Scientist: The starting design is an antibody Fv against a GYD domain-containing protein from Halobacteria.

Target: MPTYVTLWNFTPEGAKTVQDSPSNLDRVADRFQELGGELREYYLLMGQYDSVSICDFPDDQTAAQAVLSVLEEGNATAETLRGFTGEEFAKMVDDMA

Starting design: VH: QVQLVQSGAEVKKPGSSVKVSCKASGGTSSGFVISWVRQAPGQGLEWMGGIIVKLDRTNYAQKFQGRVTITADESTSTAYMELSSLRSEDTAVYYCARAVFDPKGRSSYVWGKGTTVTVSS VL: QSVLTQPPSVSAAPGQKVTISCSGSSSNIGSFRVSWYQQLPGTAPKLLIYDNDERASGIPDRFSGSKSGTSATLGITGLQTGDEADYYCGTKVGLRIRILVFGGGTKLTVL

How does it sit?

Colleague: It covers a target helix bearing D26, R27, D30, Q33 and E34, and the neighbouring strand around E38. Basic light-chain residues meet D26 and D30, while the heavy chain covers Q33 through E38. Binder residues are marked HC or LC, numbered sequentially along each chain; unmarked residues are the target's. Every structure and outcome here is computed, with no experiment to confirm it.

Scientist: The first trial is HC G31S + LC R98Y. The glycine hydrogen-bonds to E34, backbone to backbone, and the arginine forms salt bridges with D26 and D30. What happens to recognition?

Colleague: Predicted recognition is essentially the same, so the start remains the working design. The serine bonds to Q33's backbone, while the tyrosine loses both bridges. LC K92 picks up D26, but whether that compensates is unclear.

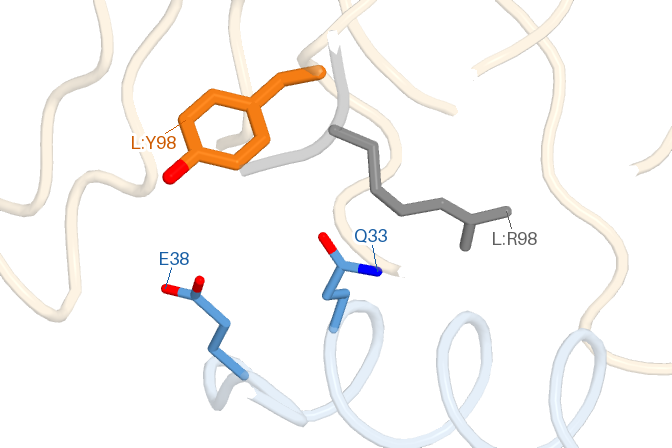
LC R98Y near target Q33 and E38, with the old side chain gray, the new one orange and target residues blue. These views use one predicted model apiece and draw its polar contacts as dashes; the text goes by what most predictions agree on, which may be fewer bonds.

Scientist: In HC S30R + HC F101N, the serine grazes E34 and L35, and the phenylalanine rests against D30 and E34. How does that look for binding?

Colleague: Unremarkable: modelled binding is unchanged, and neither edit is kept. The arginine only brushes E34 and the asparagine still meets it, suggesting the ring is dispensable.

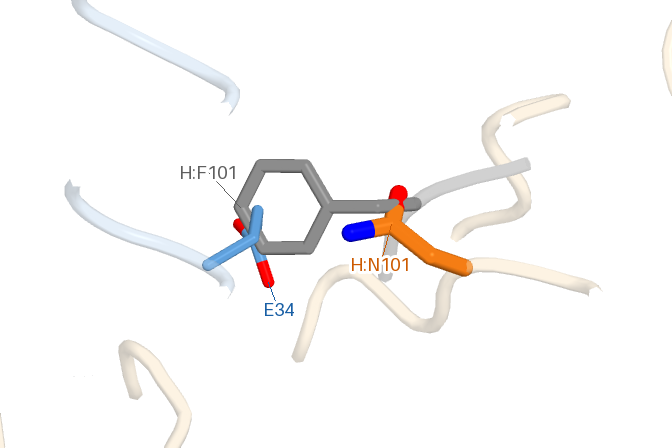
HC F101N beside target E34.

Scientist: LC S31R + LC R96K replaces a serine skimming P22 and D26, and an arginine that contacts Q33, E38 and R40. Where does it stand?

Colleague: Level with the working design in the prediction, so that stays. The new arginine hardly engages. The lysine keeps the backbone bond to Q33 but loses the salt bridge to E38, which may therefore matter little.

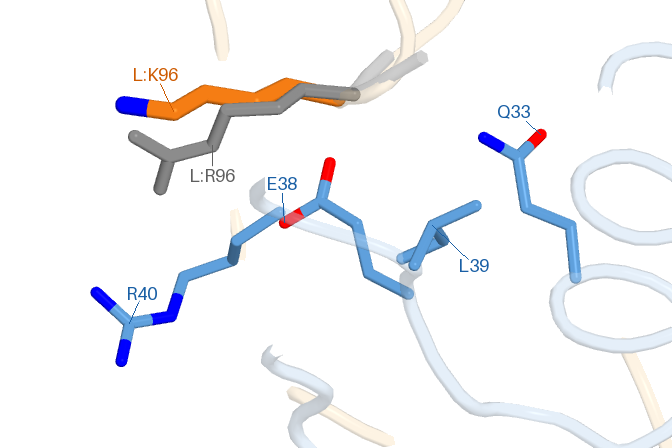
LC R96K with target Q33, E38, L39 and R40.

Scientist: Take HC L55Y + LC R33K + LC R98G. The leucine lies against M1, G37, E38 and D56 through P58, and both arginines pair with D26 and D30. What affinity change is expected?

Colleague: A large predicted decrease, with no reliable placement on the target. Crowding at the leucine's site and weaker charge pairing are plausible, but the edits cannot be separated.

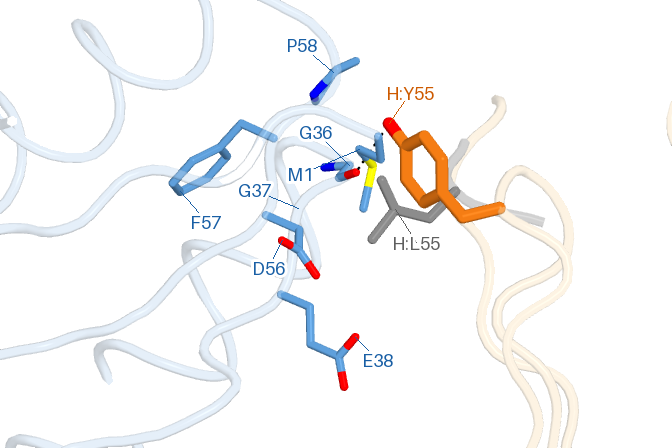
HC L55Y with target M1, G37, E38 and D56.

Scientist: What about recognition with HC S30P + HC F101V + LC R98L? The old residues graze E34 and L35, rest on D30 and E34, and bridge to D26 and D30, respectively.

Colleague: Predicted recognition suffers. Proline and valine keep similar contacts, but the leucine cannot pair with the aspartates, and LC R96 and LC I97 lose backbone bonds to Q33 and E38. A disturbed light-chain loop may contribute.

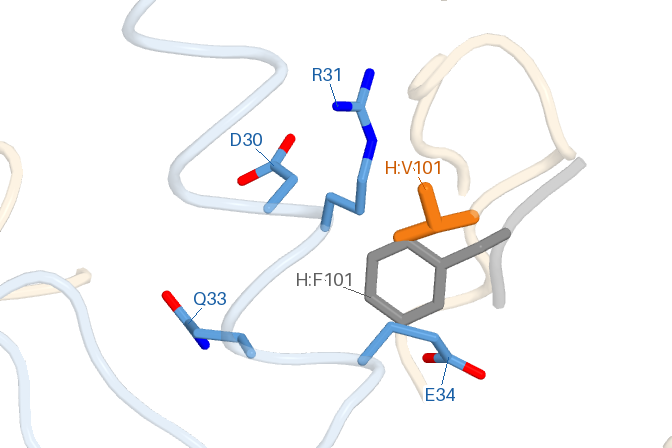
HC F101V with target D30 and E34.

Scientist: LC I97V trims an isoleucine whose backbone bonds to E38. How does binding look?

Colleague: Promising: computed binding improves, and this becomes the working design. The valine keeps that bond, and HC R57 no longer sits close to the like-charged R40. Perhaps the smaller side chain settles more easily, though the contacts reveal little.

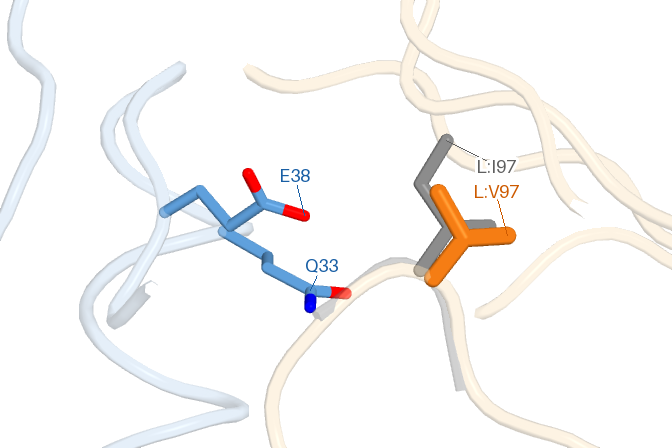
LC I97V near target Q33 and E38.

Scientist: In HC V33A + HC R106Y, the valine now only brushes Q33, and the arginine has no stable contact. Where does this variant stand?

Colleague: Ahead in the prediction, so both edits carry forward. The tyrosine lies against R27, where an aromatic ring plausibly suits better than another positive charge. The alanine makes a backbone bond to E34, and HC R98 gains a salt bridge there, although HC S30 and HC G31 lose their bonds to it. Either edit could be responsible.

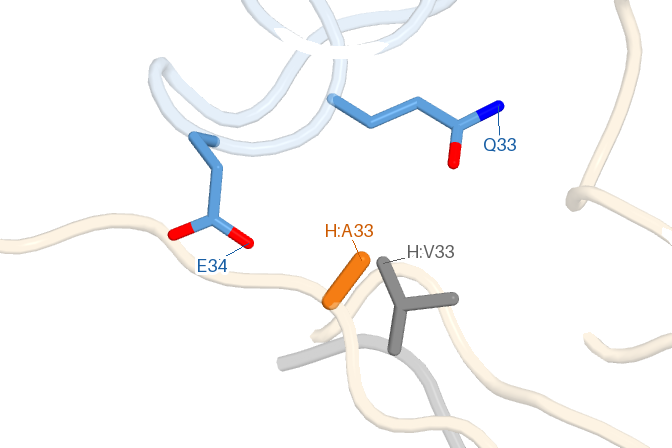
HC V33A beside target Q33 and E34.

Scientist: Next is HC G31N + HC A99G + HC F101Y. The glycine skims E34 through G36, the alanine touches E34, and the phenylalanine covers D30, R31 and E34. What is expected of affinity?

Colleague: A predicted decrease. The new glycine bonds to E34, but the asparagine finds no partner and the tyrosine retains only R31. HC Y106 leaves R27 and HC S107 leaves D30, so the loop probably fits the helix less well.

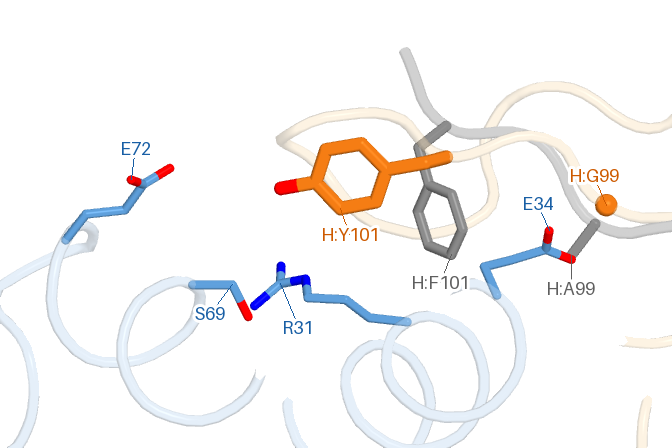
HC F101Y + HC A99G with target R31 and E34.

Scientist: HC A99L + LC A56P changes that alanine on E34 and another with no steady contact. How does recognition respond?

Colleague: It is predicted to suffer. The leucine meets D30 instead of E34, the proline stays off the target, and LC R98 loses its packing on Q33. The contacts do not show which edit is costly.

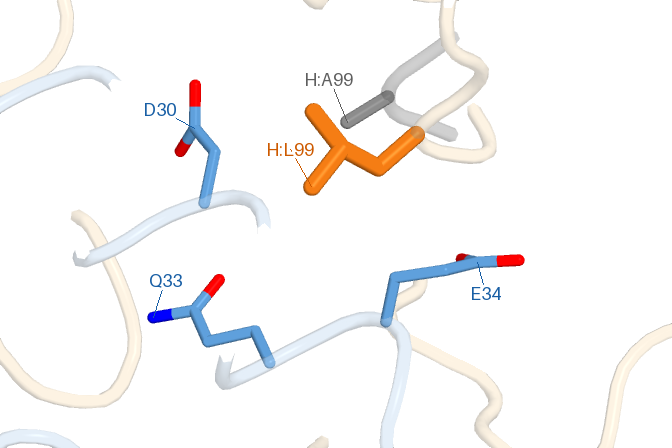
HC A99L with target D30, Q33 and E34.

Scientist: With HC F32Y + LC K92N, the phenylalanine grazes Q33 and E34, while the lysine now bridges to both D26 and D30. How does binding look?

Colleague: Very poor: modelled binding deteriorates sharply. The tyrosine sits much as before, but the asparagine loses both bridges. Removing a positive charge beside two aspartates is the likelier cause, though it is not tested alone.

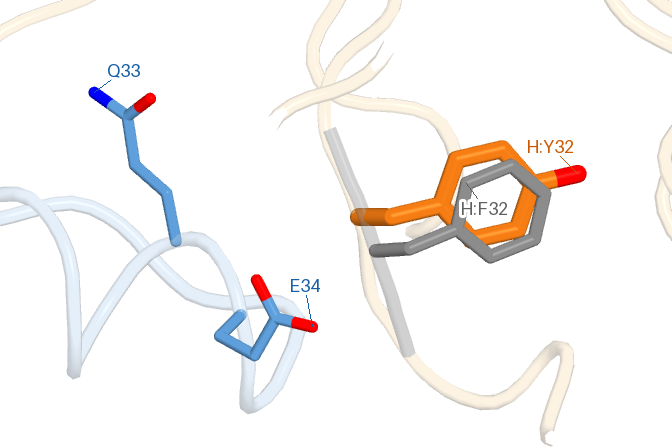
HC F32Y near target Q33 and E34.

Scientist: Consider HC A33V + HC A99L + HC F101L. Both alanines contact E34, the first through a backbone bond, and the phenylalanine spans D30, R31 and E34. Where does that stand?

Colleague: Predicted to be ahead, and it becomes the working design. The restored valine packs against Q33, HC L99 against D30 and E34, and HC L101 against E34. HC G31 regains its backbone bond, although salt bridges to E34 and E38 disappear. Since HC A99L appeared in a losing pair, it may need a smaller neighbour at HC 101, but no variant isolates that.

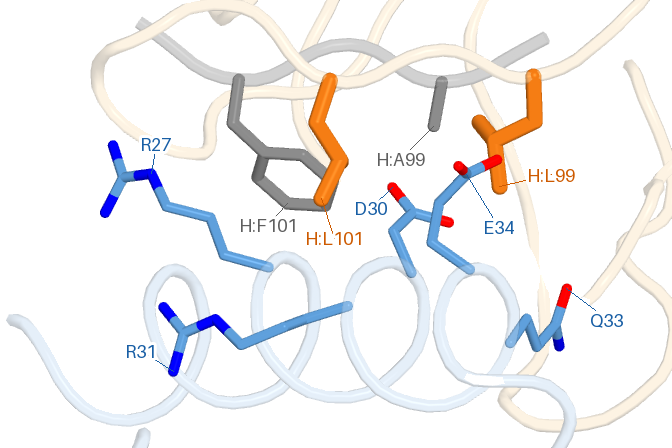
HC F101L + HC A99L with target D30, R31 and E34.

Scientist: HC I52D replaces an isoleucine resting on Q33 and E38. What is the expected affinity change?

Colleague: A large predicted decrease. The aspartate hydrogen-bonds to Q33 but gives up the packing, and HC L55 loses G36 and G37. A negative charge is probably unwelcome so near E38.

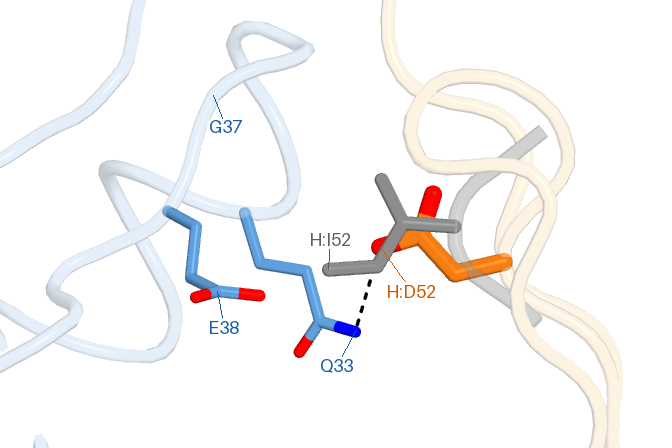
HC I52D with target Q33, G37 and E38.

Scientist: How does HC V33L, at the valine against Q33, affect recognition?

Colleague: Predicted recognition suffers badly. The leucine hardly reaches Q33, and neighbouring contacts with G36 and D56 loosen. Alanine and valine both appear in improved designs, so this site probably has room only for small side chains.

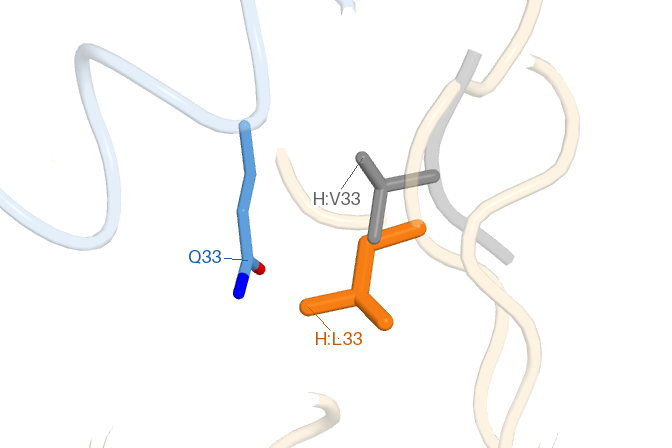
HC V33L beside target Q33.

Scientist: HC L55F changes the leucine lying on M1 and G36 through E38. How does it look for binding?

Colleague: Very poor in the prediction. The ring reaches D56 but loses G36, and HC I52 comes off E38. An aromatic may be too bulky against this glycine-containing turn, consistent with the earlier trial containing HC L55Y.

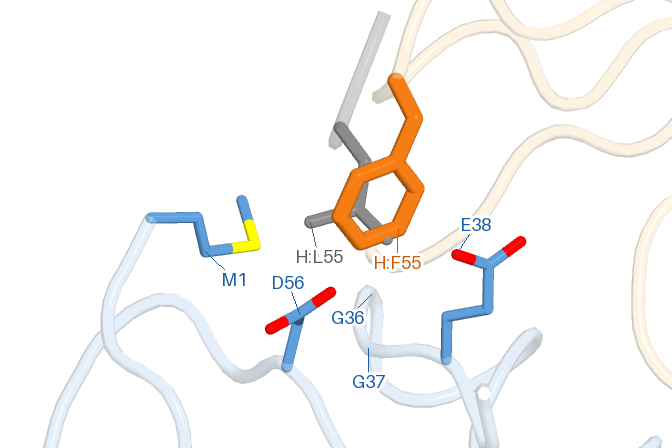
HC L55F with target M1, G36, G37, E38 and D56.

Scientist: In HC L101F + LC F32D, the leucine touches E34 and the phenylalanine touches D26. Where does this one stand?

Colleague: Behind the working design, as modelled. The restored ring covers D30, R31 and E34, but the aspartate puts a negative charge against D26, and LC R33 stops packing there. Repulsion is a likely contributor, as crowding beside HC L99 could be.

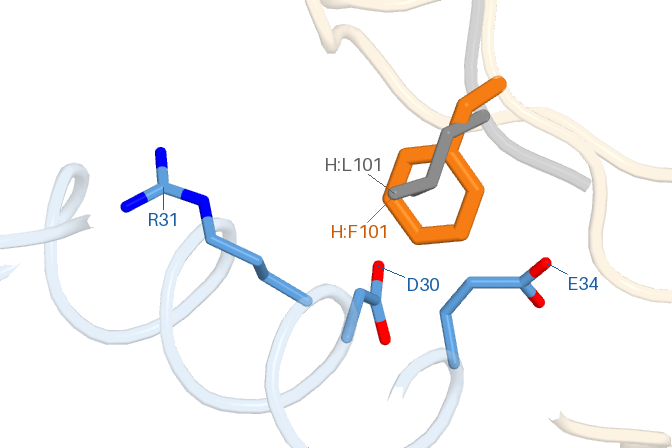
HC L101F with target D30, R31 and E34.

Scientist: HC L99A + HC L101F + LC L95Q replaces three leucines. The HC pair covers D30 and E34, while the LC one nestles against L25 and L39 and has a backbone bond to Q33. What is expected of affinity?

Colleague: A large predicted decrease, with no dependable binding arrangement. Both HC residues occur together in earlier working designs, so suspicion falls on a polar glutamine facing two target leucines.

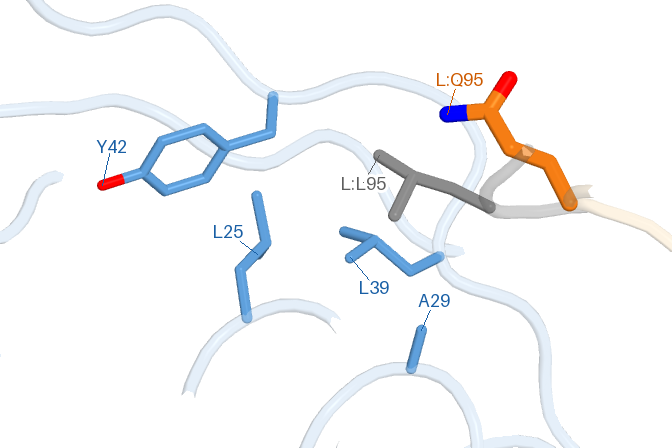
LC L95Q with target L25, A29, L39 and Y42.

Scientist: What does HC G31L do to recognition? The glycine has its backbone bond to E34.

Colleague: Predicted recognition suffers. That bond goes, and the leucine finds no lasting contact. Asparagine also lost contact here while serine kept it, suggesting that close approach needs a small residue.

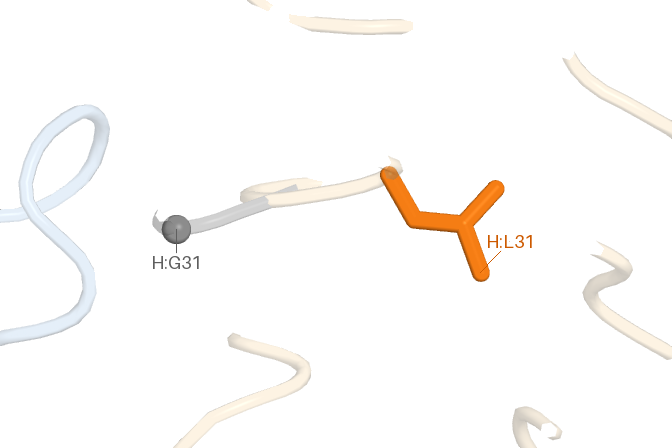
HC G31L, with no target residue near enough to draw.

Scientist: LC R98Y on its own replaces the arginine that bridges to D26 and D30 and bonds to D26's backbone. How does binding look?

Colleague: Very poor: computed binding falls steeply. The tyrosine merely brushes Q33, and LC L95 and LC R96 lose their backbone bonds there. The arginine probably anchors this loop in the working design. Yet the same edit was tolerated alongside HC G31S in the starting design, and the contacts do not explain the difference.

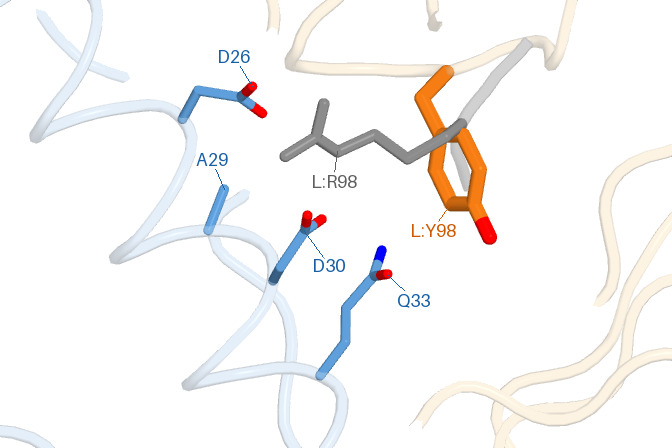
LC R98Y with target D26, A29, D30 and Q33.

Scientist: Which design is best overall?

Colleague: The one carrying LC I97V + HC A99L + HC F101L + HC R106Y, with HC V33 restored. It is predicted to bind far better than the start, with a confidently modelled interface.

Final design: VH: QVQLVQSGAEVKKPGSSVKVSCKASGGTSSGFVISWVRQAPGQGLEWMGGIIVKLDRTNYAQKFQGRVTITADESTSTAYMELSSLRSEDTAVYYCARLVLDPKGYSSYVWGKGTTVTVSS VL: QSVLTQPPSVSAAPGQKVTISCSGSSSNIGSFRVSWYQQLPGTAPKLLIYDNDERASGIPDRFSGSKSGTSATLGITGLQTGDEADYYCGTKVGLRVRILVFGGGTKLTVL

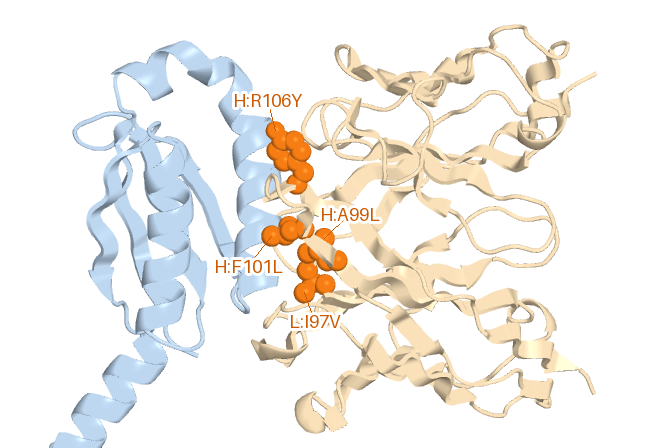
The final complex, target pale blue and binder pale orange, with side chains that differ from the start as orange spheres.

Scientist: So what does this target want from a binder?

Colleague: The predictions favor positive charges facing D26 and D30, supplied by LC R33, LC K92 and LC R98, with the clearest evidence for LC R98. They also favor aliphatic packing: HC I52 on Q33 and E38, HC L55 on the turn at G36 and G37, and probably LC L95 on L25 and L39. Small residues suit HC 31 and HC 33, and valine suits LC 97. Leucines at HC 99 and HC 101 near E34, and tyrosine at HC 106 against R27, are favored only as parts of combined edits. The predictions argue against acidic side chains near D26 or E38, aromatics at HC 55, and extra bulk where the binder closely approaches Q33 and E34.